# A minibinder against a bacterial nuclear transport factor 2 family protein

A glutamine stands out from a helix of the target, a bacterial nuclear transport factor 2 family protein, offering a polar amide among small, nonpolar neighbours. The site around it combines helical surface with the edge of a strand.

Target sequence: MTTAPVQVLQALLANPRDLANVKSVTTPDVTYVSLSEDNPELKRYLPWTGTNTGPEAIGRAFEGIGRAWETKAFEVREVIEQGDKVAMFGSFTYRGRQSGQEITSPFSLLAKLRDGKIHYLQFLEDTFGTSGTLGRPRS

Starting binder, 85 residues: DRLDLGRRFRILASEMRVEGELEVFFFVPRPDAEEVAALLREELGDHGDVTVLDLSPDAPRLIAFVAPTRAGERLARRLLRAARA

Structure prediction before any mutation:
Amino acid sequence: MTTAPVQVLQALLANPRDLANVKSVTTPDVTYVSLSEDNPELKRYLPWTGTNTGPEAIGRAFEGIGRAWETKAFEVREVIEQGDKVAMFGSFTYRGRQSGQEITSPFSLLAKLRDGKIHYLQFLEDTFGTSGTLGRPRS
Amino acid sequence: DRLDLGRRFRILASEMRVEGELEVFFFVPRPDAEEVAALLREELGDHGDVTVLDLSPDAPRLIAFVAPTRAGERLARRLLRAARA
């Protein structure tokens, strides 16, 4: 039995800060879109955002997230698979490490696989909600 | 203790809930993967399935993917905690 596309994406999500794990499930030229494709204002607050290339970019993004937030929960509620594409919808709960405030945000992911590995991944969330937990007053 | 997974092996472990079902991932160094999977299967018995995923030949760890039954969720979480200790 071959590994289903959803299992490849799950393996990435299970340990996204470990570069060896990320490399095992992505192509070397993977495109990772964190939130907006190009938003300079957002990038000032969340430097890992935007369109990035390579497994190292994924690792850096989740490492940056880990510096800003503690993940309290992550739940995938819906999975849609068709061919080499998998979409996930759910929610996560973060606690801002500086603010101590918690937020539950919806998220969505779109992964596109090539030869059993992720070559495109986009992650979306409620940035208005999550940015309010960064510990910056009057944001 | 034979189930002191975190002290015996260098395991990274995580969990997620997917469409209501608990899924637990044990990232096990390649040389230890068969032994850890066997320990997990023995402990879970009929309360869950253990599948070893080898997603890339150059990955230093394999994944022991645990899909417990509803009755097995508490046991799976105990094993997860043991791996993290």

That glutamine is the target's Q10. At the start, binder M16 and F25 lie against it and binder E23 hydrogen-bonds to it. Binder R17 and E19 pair their backbones with target V76, while binder F27 covers target A14, N15 and N21.

All structures here are computed, and every effect on binding is inferred from how those models are rated, with nothing measured. Each mutant is built on the working design, the best so far, and compared with it. Replacements always refer to the binder.

## The first strand and the following loop

A13G sharply reduces predicted binding. Binder A13 has no lasting target contact, yet the glycine mutant cannot be placed reliably. Glycine makes a backbone more flexible, so it may unsettle the first strand, which carries several contact residues.

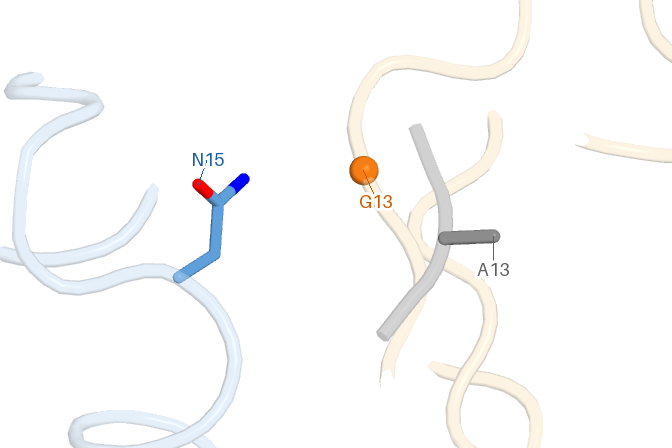
A13G overlaid on the earlier pose near target N15, with the old side chain gray, the new one orange and target residues blue. Dashes in these pictures mark polar contacts in a single prediction; the text goes by what most predictions agree on, which may be fewer bonds.

E19Y with R61V improves predicted binding, and the pair enters the working design. Binder E19 sat near the like charge of target E78. The tyrosine keeps the hydrogen bonds to the backbone of target V76 and V79 and lies along R77, E78 and V79. Binder R61 only grazed target D18, and the valine makes no persistent contact. Elsewhere, binder L12 gains target N15 and binder L55 loses target V25. Trading charge repulsion for aromatic packing is a plausible explanation, but neither replacement is tested alone.

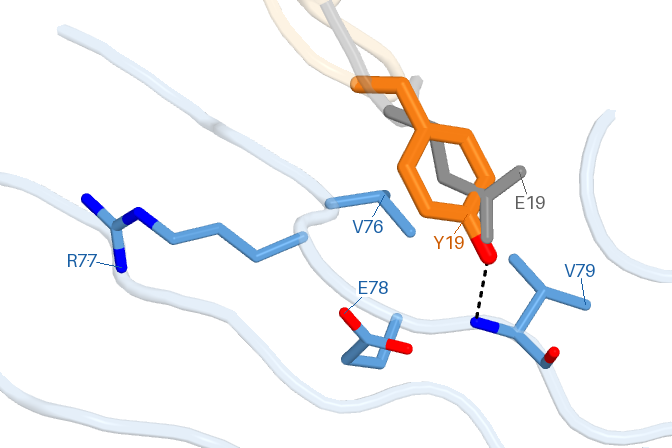
E19Y beside target V76, R77, E78 and V79.

A13G, repeated on this new background, underperforms in silico, though less severely. Neither alanine nor glycine holds a target contact, which again suggests an effect on the strand itself.

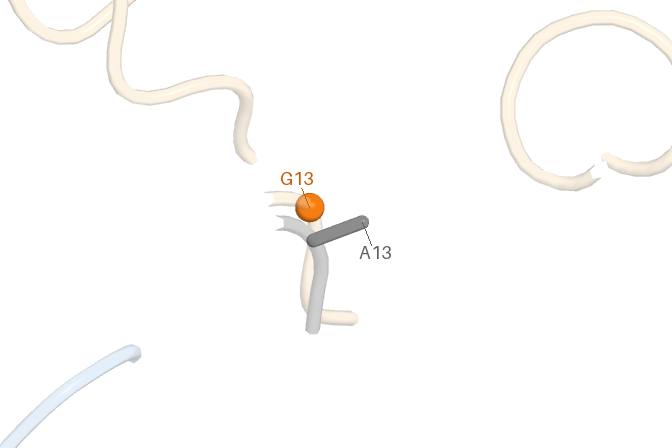
A13G, with no target residue near enough to be drawn.

S14L is predicted to impair binding severely. Binder S14 hydrogen-bonds to the backbone of target A14, and with leucine no dependable complex emerges. Leucine has no hydroxyl to make that bond and may be too large for so close an approach.

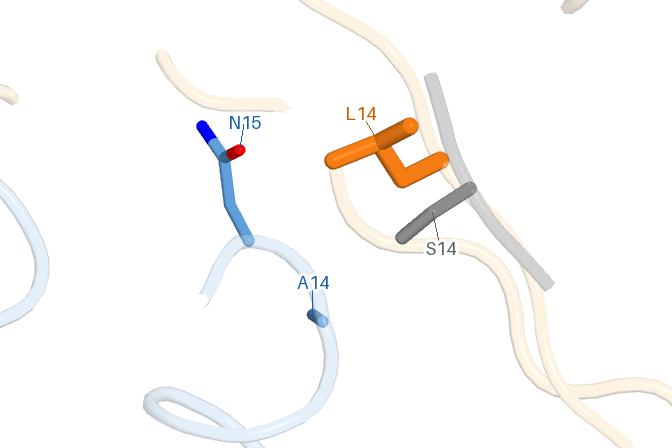
S14L next to target A14 and N15.

## Around the target's helices

A64K outperforms the working design in silico and is kept. Binder A64 made no regular target contact, whereas the lysine reaches target Q10 and hydrogen-bonds to it. Binder M16 also settles against Q10 and leaves target L13. A long, flexible donor suits the glutamine's amide oxygen, and the new bond probably contributes to the gain.

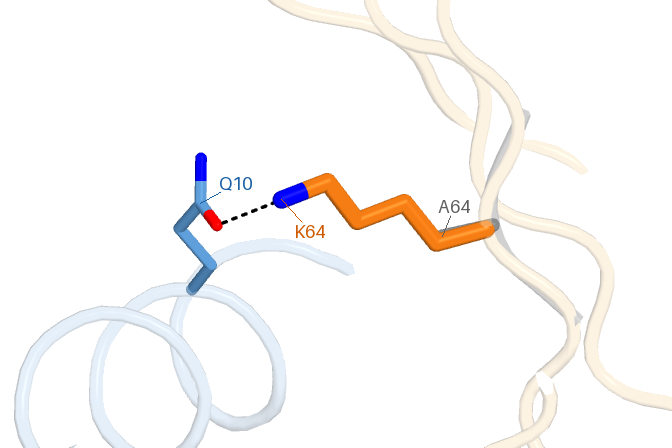
A64K and target Q10.

With L55P, predicted binding falls steeply. Binder L55 rested on target T3; the proline meets target S24 instead, and binder L53 loses target Q7. Proline's shorter reach and constrained backbone may shift this loop and the adjoining strand.

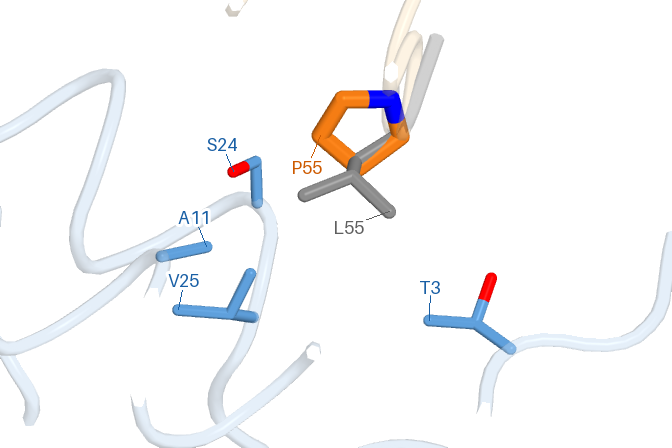
L55P among target T3, A11, S24 and V25.

M16Q with L53A greatly reduces predicted binding. At binder position 16, packing against target Q10 gives way to a hydrogen bond to its backbone, while the alanine at 53 loses the leucine's contact with target Q7. The new bond apparently does not repay the lost nonpolar contact, although the cost cannot be divided between the replacements.

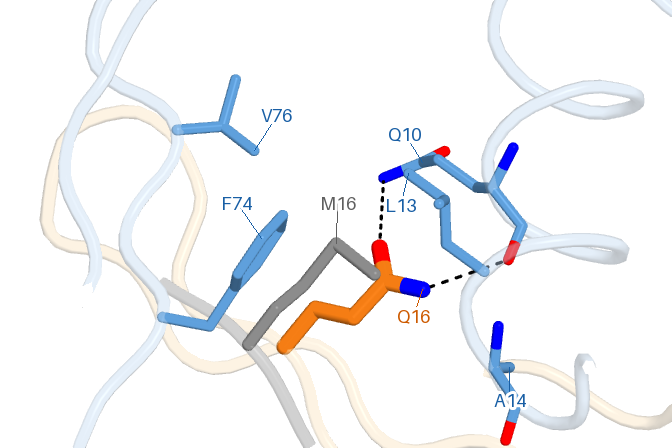
M16Q with target Q10, L13, A14, F74 and V76.

S14E underperforms by a wide margin in silico. The glutamate still touches target A14 but loses the serine's hydrogen bond to its backbone, and binder M16 gaining target L13 and A14 does not compensate. Like leucine, glutamate is larger than serine and lacks its hydroxyl, suggesting that this spot needs a small donor.

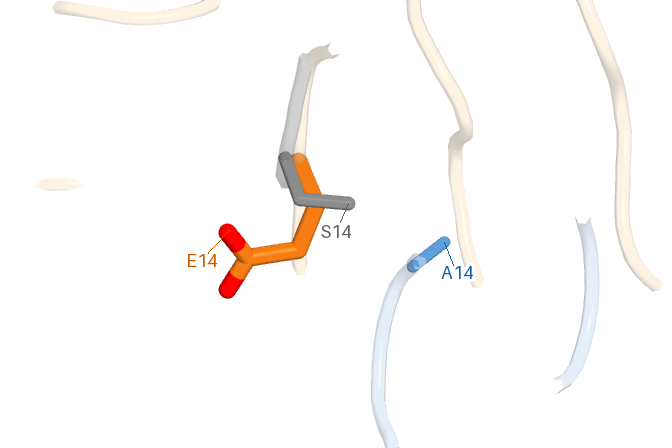
S14E against target A14.

## The strand edge and the loop contacts

V18P is predicted to weaken binding drastically. Binder V18 sits against target V76, between the binder residues that pair with the target's strand, and the proline mutant finds no convincing placement. Proline lacks a backbone NH and bends strands, so it probably disturbs that pairing.

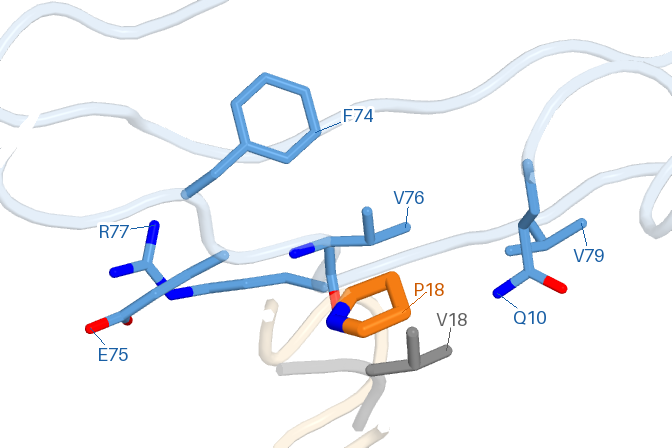
V18P superimposed on the earlier pose, near target Q10, F74, E75, V76, R77 and V79.

L55Y with K64Y leaves predicted binding much reduced. Binder Y55 gives up target T3 for A11, S24 and V25 and a hydrogen bond to N21. Binder Y64 merely brushes target Q7, and both the lysine's bond to target Q10 and binder M16's contact with it disappear, M16 moving to target L13. The loosened hold on Q10 may outweigh the richer loop contacts, but either tyrosine could be responsible.

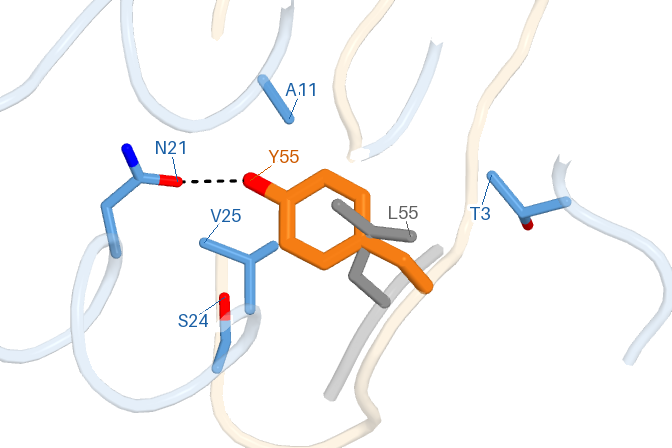
L55Y with target T3, A11, N21, S24 and V25.

## The surface near target N15 and A20

L12M is predicted to improve binding and joins the working design. Leucine and methionine both lie against target N15, so the contacts do not explain the gain. The unbranched methionine may simply fit more easily.

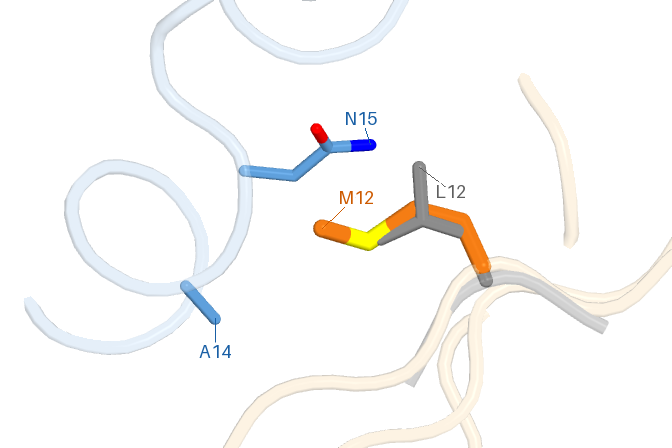
L12M beside target A14 and N15.

For M12P with A59H, predicted binding drops heavily. Binder P12 scarcely reaches target N15, while binder H59 extends the alanine's contact with target A20 to N21 and S24. Proline could distort the first strand or histidine could crowd the helix; this mutant does not distinguish them.

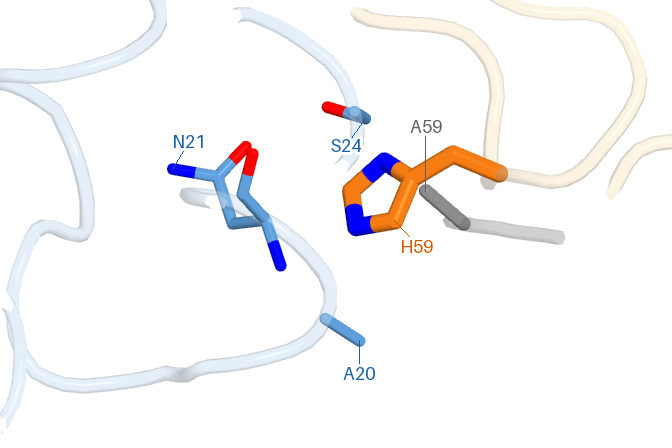
A59H facing target A20, N21 and S24.

## The centre of the interface and its flanks

M16W with R17H strongly underperforms in silico. Binder W16 spreads from target Q10 to L13, F74, V76 and M88. Binder H17 preserves the arginine's backbone bonds to target F74 and V76 and its contact with E75, but binder Y19 no longer rests on target V79. The bulky ring may displace the strand's end, though the histidine could share the blame.

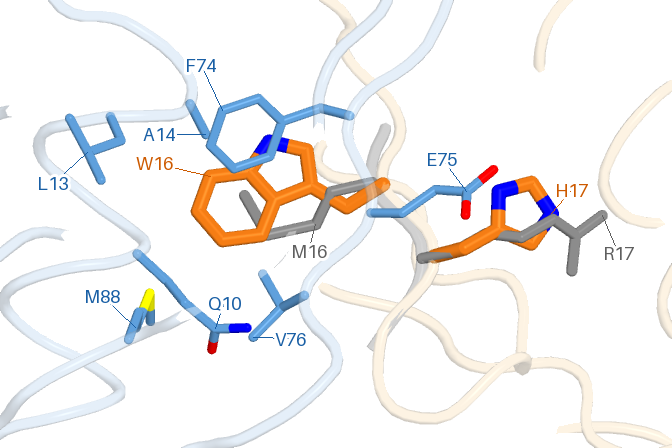
M16W and R17H with target Q10, L13, A14, F74, E75, V76 and M88.

F27L causes a large reduction in predicted binding. The leucine touches target A14, N15 and N21 just as the phenylalanine did, while binder A59 loses target A20 and binder M16 gains target L13. These shifts explain little, but a flat ring may cover this surface better than a branched chain.

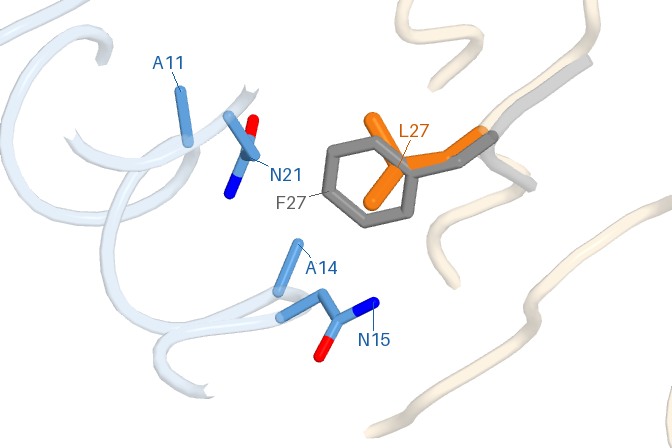
F27L over target A11, A14, N15 and N21.

L55A is predicted to impair binding. The alanine loses target T3 and only skims S24 and V25. Binder L53 again loses target Q7, and a new hydrogen bond from binder Y19 to target E78 does not make up for it. Every replacement at 55 forfeits T3, suggesting that leucine's shape matters here.

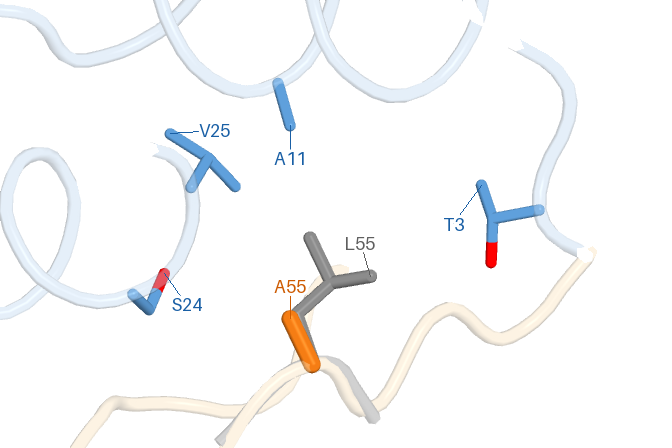
L55A near target T3, A11, S24 and V25.

V18L with F25Q markedly reduces predicted binding. Binder V18 lay against target V76 and binder F25 against target Q10 and A14, but the mutant yields no trustworthy arrangement. Losing either the strand-favoring valine or the aromatic cover could account for this.

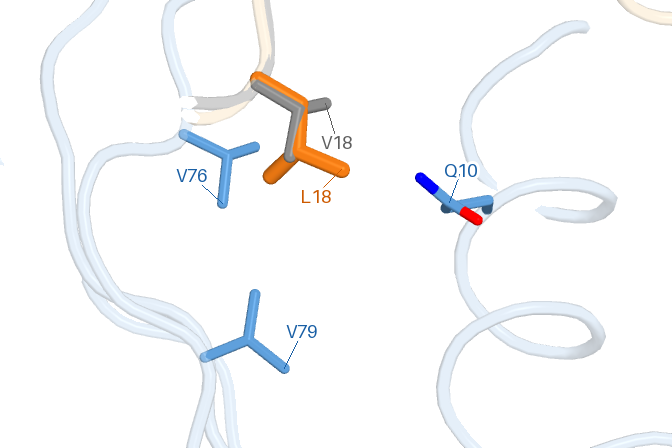
V18L near target Q10, V76 and V79.

## What this target asks of a binder

The best design carries L12M, E19Y, R61V and A64K. Its predicted binding is greatly improved over the start, and its interface is modelled with confidence.

Final sequence: DRLDLGRRFRIMASEMRVYGELEVFFFVPRPDAEEVAALLREELGDHGDVTVLDLSPDAPVLIKFVAPTRAGERLARRLLRAARA

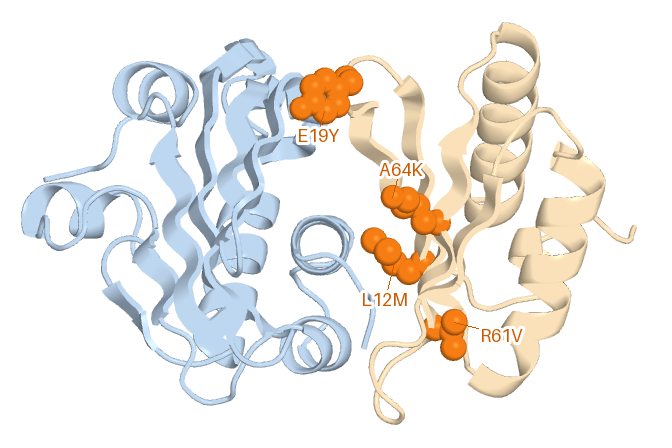
The final complex, with the target pale blue, the binder pale orange and side chains that differ from the start as orange spheres.

The predictions favor a binder whose residues 17 to 19 pair with the target's strand at F74 and V76. In the best design, binder V18 rests on V76 and the uncharged, aromatic Y19 lies along target R77 to V79.

On the helices, they favor surrounding target Q10 with nonpolar packing from binder M16 and F25 and hydrogen bonds from binder E23 and K64. Target A14 suits a small hydroxyl at binder position 14, and target N15 suits methionine at 12 and an aromatic ring at 27. Binder L53 and L55 supply nonpolar contact with target Q7 and T3. Support for the choices at 16, 19, 25 and 53 comes only from paired replacements, and E23 is never varied.

The models argue against glycine or proline in the first strand, larger residues at 14, and shortening the leucine at 55. Bulky rings at 16, 55 and 59 touch more of the target, yet each appears in a double mutant with much weaker predicted binding, so added contact alone is a poor guide.